Designing a minibinder against the PurQ subunit of FGAM synthase

The target is the bacterial PurQ subunit of phosphoribosylformylglycinamidine synthase (FGAM synthase I).

Target sequence: MREQGGLVLGIGNGFQVLLEAGLLAGALRRNEIPRFRCHDVFLKVENNTLPFTNSYRRGEVISVPIAHGEGNYYIDHQELIKMEQQGQVVFRYCTEAGEIASEANPNGSVGNIAGICSKKGNVLGLMPHPERCAEEILGNTAGLHIFLSILNWLGINRQEGVTVHG

Starting binder sequence: MSLENSPTFRELISALAEFSAYAYANRGRKNRNQERIVELVERLAEEIGVPSDSLRVFLSGPDGDPADIIIIALPPEEARRRRRRR

Predicted starting complex, target first:
């Protein structure tokens, strides 16, 4: 039962830490291109039912920066099918129009996967950096919603911790 | 509570973005950003009305390595009573 656990978010190498700890399925492989380049990618929201993502619309396309040199996601094909059936693929790289196309995949990740969750949905890992979408001058604050959703989740669950009657 | 407009939240996100960019470009300076981020997380927890142990951030990034950002949010009862009682 995934009721009283907490939420865990891992970004970039934080995602790697969660994979190595066994909290998320799969692995990250090192990219072959060692060039340091930071640019935005488009992500499609595949699962908007999590505490992390419930402020997005399903299929929404958001723009989020990546950092080169970080790994690409891979998982065995049979395990990928299970993950997809269980709603554990949360973000995929896509075109601006939302198409899951190989040219939109910056690092060769399996299934264009950019972010995944645990079976319980309380652990989220992603390689792009939503914290770098804080620059409101260009109107790109879409990455902030992940953080706001976590804080709102805490606010809702504050009452259970405060009202211990036992 | 309008968290989107909270100056503390805005400062936290900005500090995280700086930490992430700084770890790639300027080795050895992350300690100052880390302390600031911890302070902002504590203030944000207070603004929400939860104990400081309910919202935690872990930052790691040796010189030249990508930044590690892990955020943990725990319900207040789980964070507080598990440790103390009793």
């Amino acid at each position: 039962m995934r009721e009283q656990g907490g939420l865990v978010l891992g970004i970039g190498n934080g995602f790697q830490v969660l994979l190595e700890a066994g909290l998320l399925a799969g692995a990250l492989r090192r990219n072959e291109i060692p060039r340091f380049r930071c640019h935005d990618v488009f992500l499609k929201v595949e699962n908007n039912t999590l505490p992390f993502t419930n402020s997005y619309r399903r299929g929404e396309v958001i723009s989020v920066p990546i950092a080169h040199g970080e790994g690409n996601y891979y998982i065995d094909h049979q395990e990928l099918i299970k993950m997809e059936q269980q709603g554990q693929v949360v973000f995929r790289y896509c075109t601006e129009a939302g198409e899951i196309a190989s040219e939109a995949n910056p690092n060769g990740s399996v299934g264009n996967i950019a972010g995944i969750c645990s079976k319980k949905g309380n652990v989220l890992g992603l390689m792009p950096h939503p914290e770098r979408c804080a620059e409101e001058i260009l109107g790109n604050t879409a990455g902030l919603h992940i953080f706001l959703s976590i804080l709102n989740w805490l606010g809702i669950n504050r009452q259970e911790g405060v009202t211990v009657h036992g | 509570m309008s968290l989107e407009n909270s100056p503390t939240f805005r400062e936290l996100i900005s500090a995280l973005a700086e930490f992430s960019a700084y770890a790639y470009a300027n080795r050895g300076r992350k300690n100052r950003n880390q302390e600031r981020i911890v302070e902002l997380v504590e203030r944000l927890a207070e603004e929400i009305g939860v104990p400081s142990d309910s919202l935690r951030v872990f930052l790691s990034g040796p010189d030249g390595d990508p930044a590690d950002i892990i955020i943990i949010a725990l319900p207040p009862e789980e964070a507080r009573r598990r440790r103390r009682r009793r």

All structures and changes in binding described here are computed predictions, and none has been confirmed by measurement.

Is the L3I/D65Y/D68A candidate predicted to bind more strongly than the starting binder? Yes, it appears to, and it becomes the parent sequence. In the binder's opening loop, L3 touches only target L151, whereas I3 also reaches L148 and N152. Loop residue D65 has no steady contact and Y65 only grazes target N13, while strand position 68 rests against N13 as either aspartate or alanine. Wider nonpolar packing or the removal of negative charge could explain the gain, but no mutation can be credited alone.

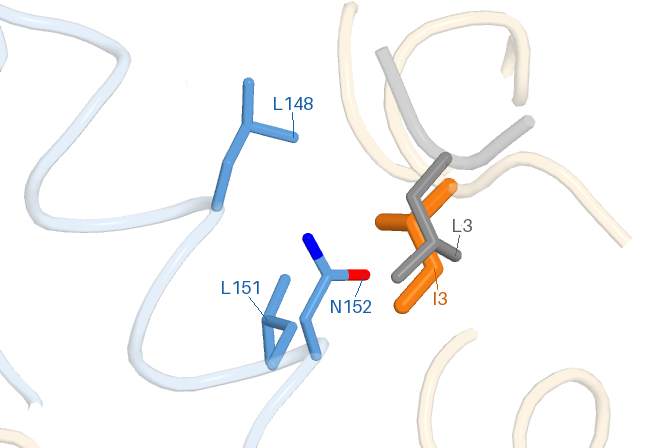
L3I beside target L148, L151 and N152, with the old side chain in gray, the new one in orange and target residues in blue. Each close-up shows one of several predicted models, with close polar atoms joined by dashes; the description keeps to bonds found in a majority of the models.

Compare the S14A candidate with the parent sequence: which is predicted to bind more tightly? Neither; they look equivalent, so the parent stays. Position 14, in the binder's first helix, makes no steady target contact as serine or alanine, which suggests that its hydroxyl is dispensable.

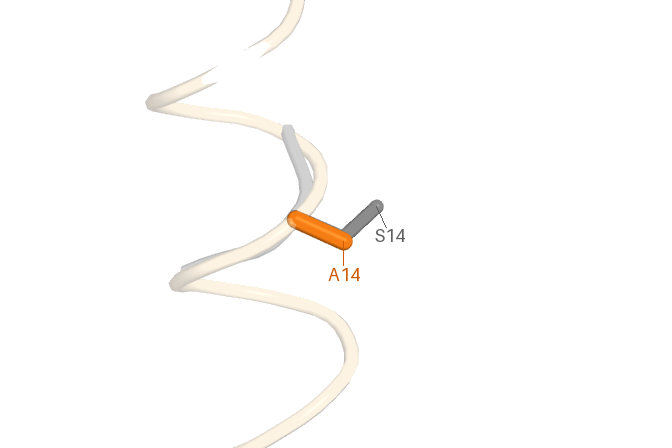
S14A, with no target residue close enough to be drawn.

A colleague expects I13V/L44R/I70M to bind more poorly than the parent sequence. Does the prediction agree? Yes, it is far worse, and the candidate is dropped. In the parent, binder I13 in the first helix sits against target L144 and F147, L44 in the second helix against L151, and strand residue I70 against G14 and V17. The candidate cannot be placed reliably, so its contacts are unknown. Arginine's charge beside a leucine is a plausible problem, as is valine's shorter reach.

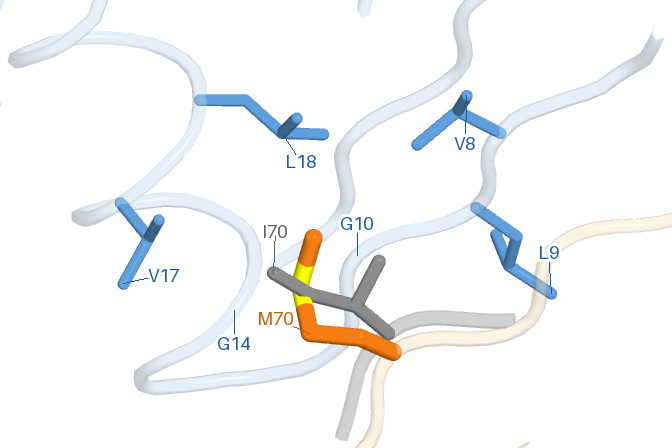
I70M among target V8, L9, G10, G14, V17 and L18.

How does P66D change predicted binding? It leaves binding about as it is, and the parent is kept. Binder loop residue P66 forms a backbone hydrogen bond with target N13. D66 preserves it, touches G12 and adds a hydrogen bond to H129, but binder Y24 loses its hydrogen bond and packing with target E70. The gains and losses may cancel.

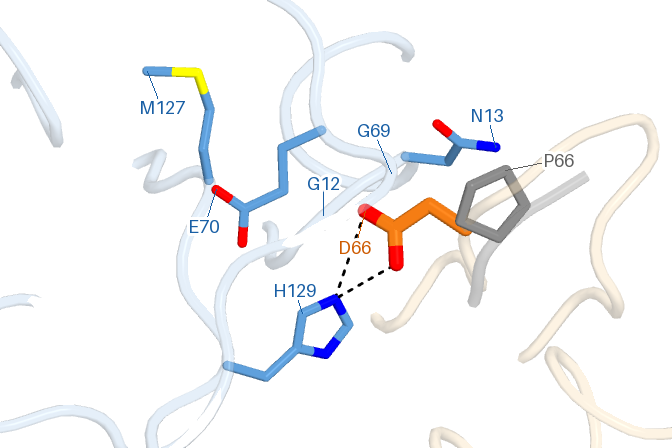
P66D near target G12, N13, E70 and H129.

Is F9M/L44Y/Y65K predicted to enhance affinity, reduce it or be neutral? It reduces predicted affinity greatly and is not kept. Binder F9, in the first helix, lies against target F147, L148 and L151; M9 keeps the leucines but loses F147. Y44 still meets L151, as L44 does, and K65 gives up the tyrosine's faint touch on N13. Losing the contact between aromatic rings is a reasonable suspect, though the bulkier Y44 could also contribute.

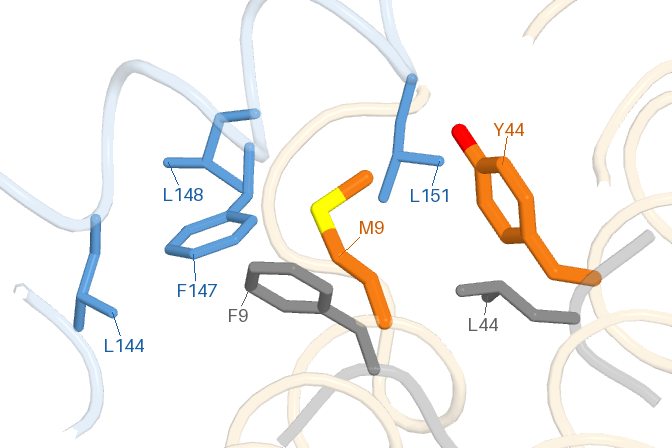
F9M and L44Y beside target L144, F147, L148 and L151.

Is Y22M/Y24Q/Y65S predicted to bind more strongly than the parent sequence? No, it appears comparable, and the parent stands. In the binder's first helix, position 22 has no steady contact before or after. Q24 stays against target A67 and trades the tyrosine's hydrogen bond to E70 for one to R132, so this polar edge seems to accept different partners. S65 loses the light contact with target N13 at no evident cost.

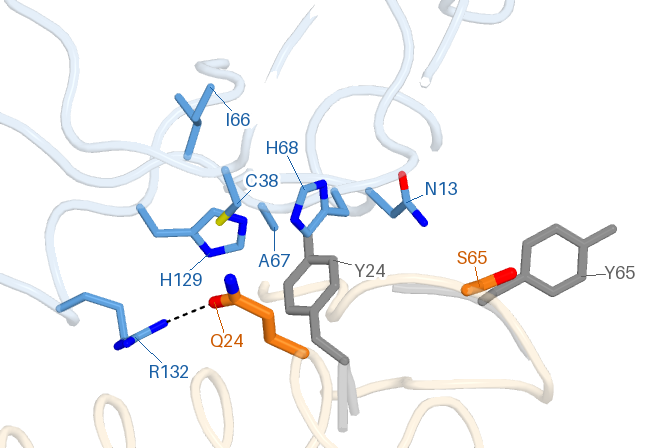
Y24Q and Y65S with target residues including N13, A67 and R132.

Which is predicted to bind more tightly, E4D/A21G/I69M or the parent sequence? The parent does, and it is retained. The mutated binder positions keep their partners: loop residue 4 touches target L148, helix residue 21 brushes R132, and strand residue 69 keeps its backbone pairing with I11 and its packing on I11 and E131. Binder A17, however, loses contact with target E131 and R132. Glycine may loosen the helix, but the contacts do not settle the cause.

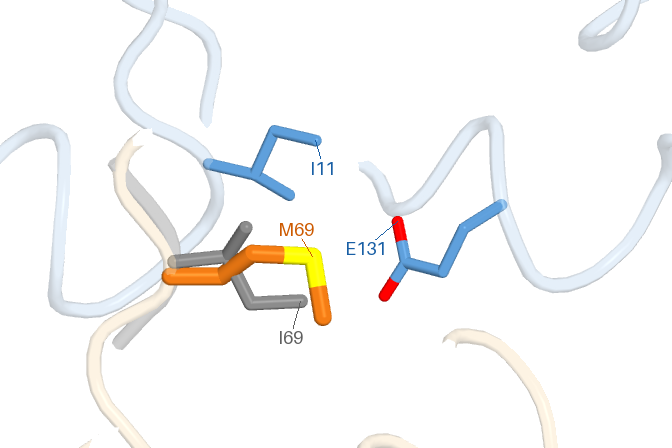
I69M beside target I11 and E131.

Is a colleague justified in expecting E4V/I13W/L74Y to weaken binding? Yes, predicted binding falls sharply, so the parent stays. Binder V4 still touches target L148, and loop position 74 remains only lightly engaged, now with W153 and L154 instead of G6 and L154. W13 keeps the isoleucine's partners, L144 and F147, and adds E131, yet binder L55 loses target L151 and I3 loses N152. The large, rigid ring may push neighbors out of place, although its effect is not isolated.

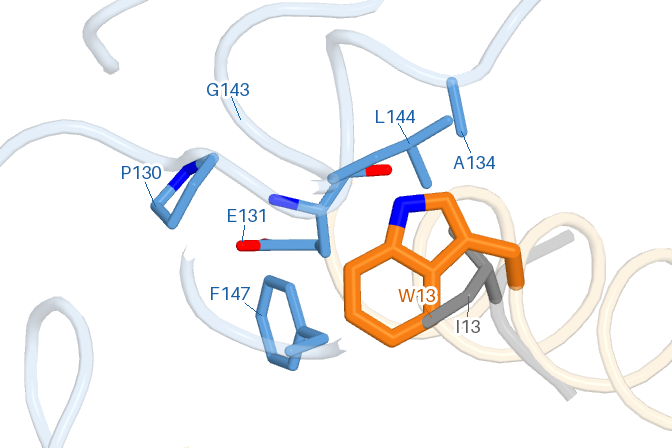
I13W among target E131, A134, L144 and F147.

What does I71N do to predicted binding? It erodes it severely, and the candidate is discarded. Binder I71 pairs its strand backbone with target L9 and packs against L9 and F147. N71 loses all of this and touches target M1 instead, as the binder shifts position. This lone mutation suggests that the site needs a hydrophobic side chain, since a polar amide is costly to bury among nonpolar groups.

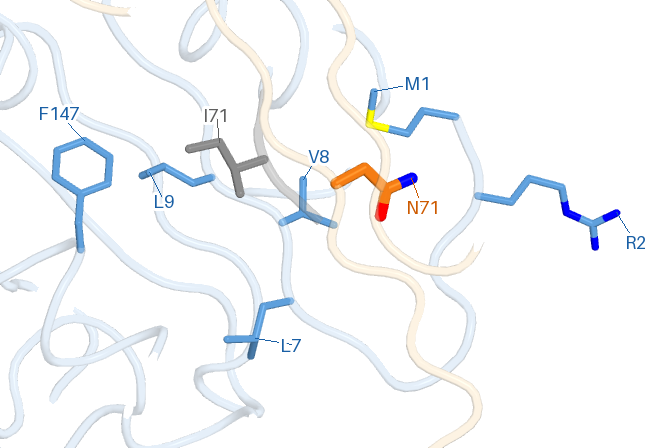
I71N with target residues including M1, L9 and F147.

How would you classify E4Q/P66D/I71A: affinity-enhancing, affinity-reducing or neutral? It is predicted to be affinity-reducing and is set aside. Binder Q4 stays on target L148, and D66 keeps the backbone bond to N13. A71 preserves backbone pairing with target L9 but no longer packs against L9 or F147. Because P66D alone is neutral, that lost packing is the likeliest cause: strand pairing seems insufficient without a side chain to fill the space.

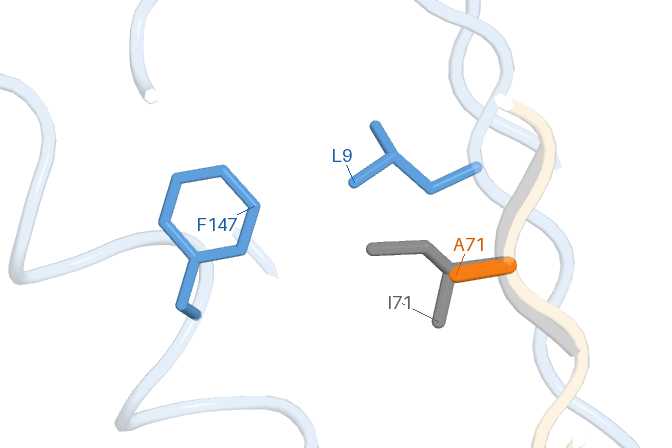
I71A beside target L9 and F147.

Is I3V/L44M/A73R predicted to bind more strongly than the parent sequence? No, it appears to bind much more weakly and is not carried forward. Binder V3 keeps target L151 but loses L148 and N152, while M44 loses the leucine's hold on L151. Strand residue A73 pairs with the backbone of target L7 and rests on L154; R73 does neither, merely skimming G5 and G6 in a shifted complex. A long, charged side chain may not fit here, and the thinner hydrophobic packing could add to the loss.

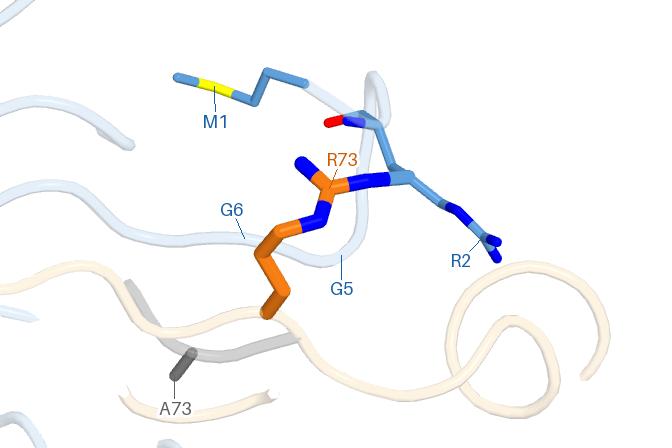
A73R near target M1, R2, G5 and G6, with the old binder laid onto the new pose.

Between L74K and the parent sequence, which has the tighter predicted binding? Neither, so the parent continues. Binder L74 only brushes target G6 and L154, and K74 is similarly peripheral, with an added light touch on W153. The charge is probably tolerated because it can stay in water.

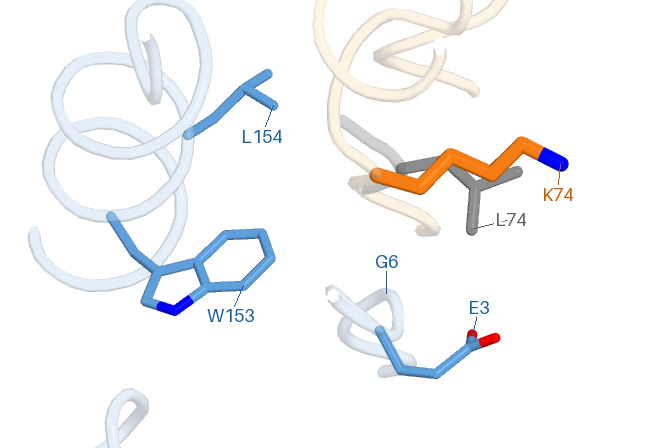
L74K near target E3, G6, W153 and L154.

Your colleague thinks L16G/A73E/E78T binds more poorly than the parent sequence. Is that the predicted outcome? Yes, by a wide margin, and it is dropped. In the parent, binder L16 in the first helix lies on target E131, A73 meets L7 and L154, and E78 in the last helix grazes Q4. No trustworthy arrangement emerges for the candidate. Glycine removes a packing side chain and may destabilize the helix, while glutamate brings charge to a nonpolar site; either could be responsible.

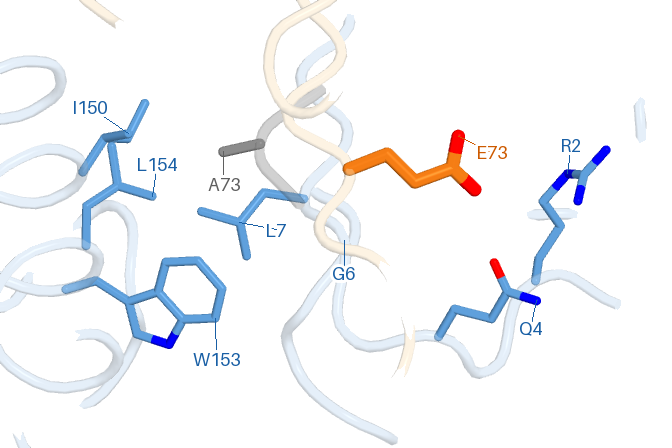
A73E with target residues including L7, I150, W153 and L154.

How does I71V/A73D/E78M affect predicted binding? It weakens it, leaving the parent in place. The binder shifts, and positions 71 and 73 lose their backbone pairing with target L9 and L7, along with their packing on L9, F147 and L154. V71 now touches V8, D73 forms a salt bridge with R2, and M78 brushes N157 instead of Q4. The salt bridge apparently cannot make up for the displaced strand.

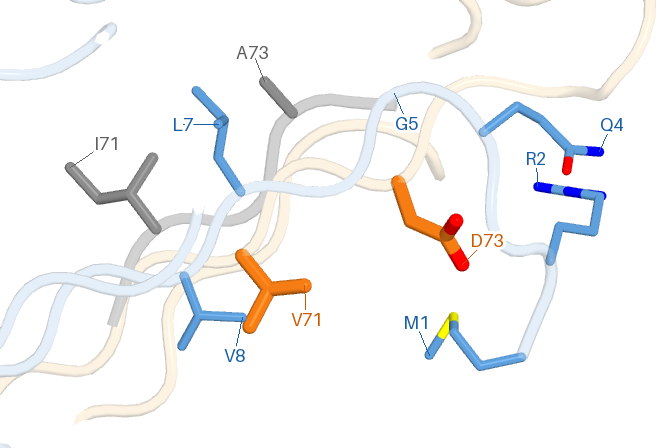
A73D and I71V near target R2, L7 and V8, with the old binder laid onto the new pose.

Does L74N count as affinity-enhancing, affinity-reducing or neutral? It is predicted to be neutral, and the parent is unchanged. Binder N74 has the same faint contacts with target G6 and L154 as the leucine. Together with L74K, this suggests that the position does not need a hydrophobic side chain.

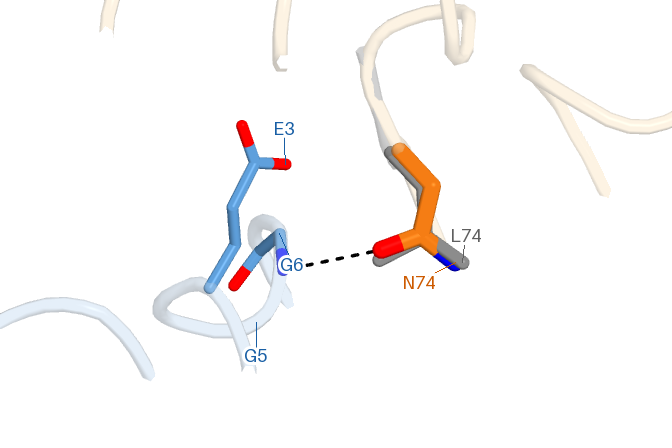
L74N near target E3, G5 and G6.

Is I13M predicted to bind more strongly than the parent sequence? Yes, it appears to, and the mutation is kept. Binder M13 holds the isoleucine's contacts with target L144 and F147 and also reaches A134, although binder A17 loses its packing on E131 and R132, and Y24 its packing on E70. Methionine's long, flexible chain may fit this hydrophobic hollow better. That would agree with the poor results for shorter valine and bulkier tryptophan, though both come with other mutations.

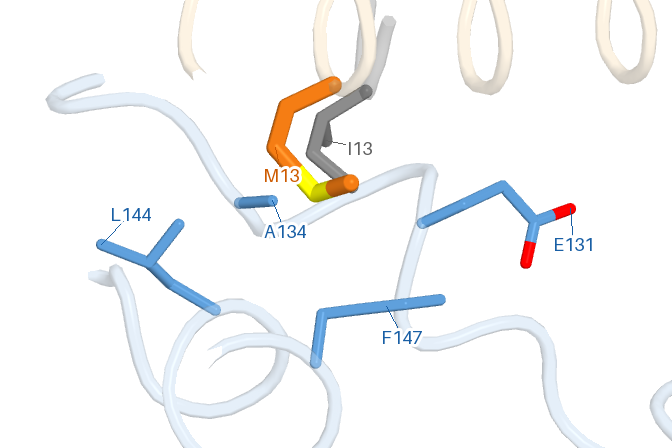
I13M among target E131, A134, L144 and F147.

The best design overall carries L3I/I13M/D65Y/D68A and is predicted to bind far better than the starting binder, with a confidently modelled interface.

Final binder sequence: MSIENSPTFRELMSALAEFSAYAYANRGRKNRNQERIVELVERLAEEIGVPSDSLRVFLSGPDGYPAAIIIIALPPEEARRRRRRR

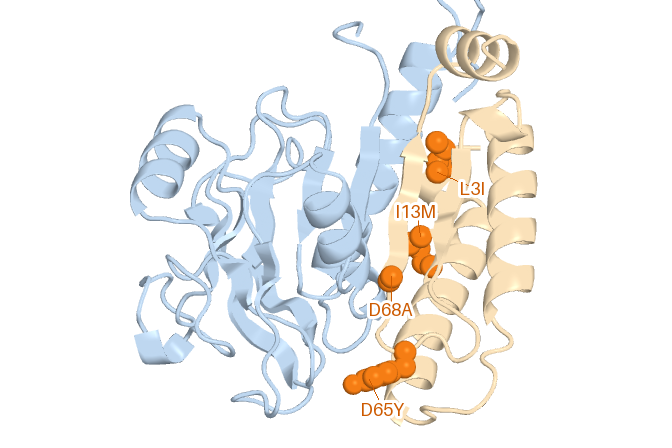
The whole final complex, with the target in pale blue, the binder in pale orange and side chains that differ from the start as orange spheres.

The predictions favor a binder whose strand pairs, through I69, I71 and A73, with target I11, L9 and L7. Binder position 71 calls for a hydrophobic side chain large enough to reach target L9 and F147, the clearest requirement shown by a single mutation. Position 73 seems best left small and uncharged, since every candidate with a charge there fares worse, always alongside other mutations.

They also favor close nonpolar coverage of target L144, F147, L148 and L151. Flexible methionine is preferred at binder position 13, supported by aromatic F9 and aliphatic I3, L44 and L55. At the polar edge, binder S20 hydrogen-bonds to target H129 and E131, while binder positions 14, 22, 24, 65, 66 and 74 tolerate at least some change. The changes to avoid, on these predictions, are polar or charged groups in the hydrophobic contacts, undersized or oversized side chains at 13, a shortened one at 71, and probably glycine within the first helix.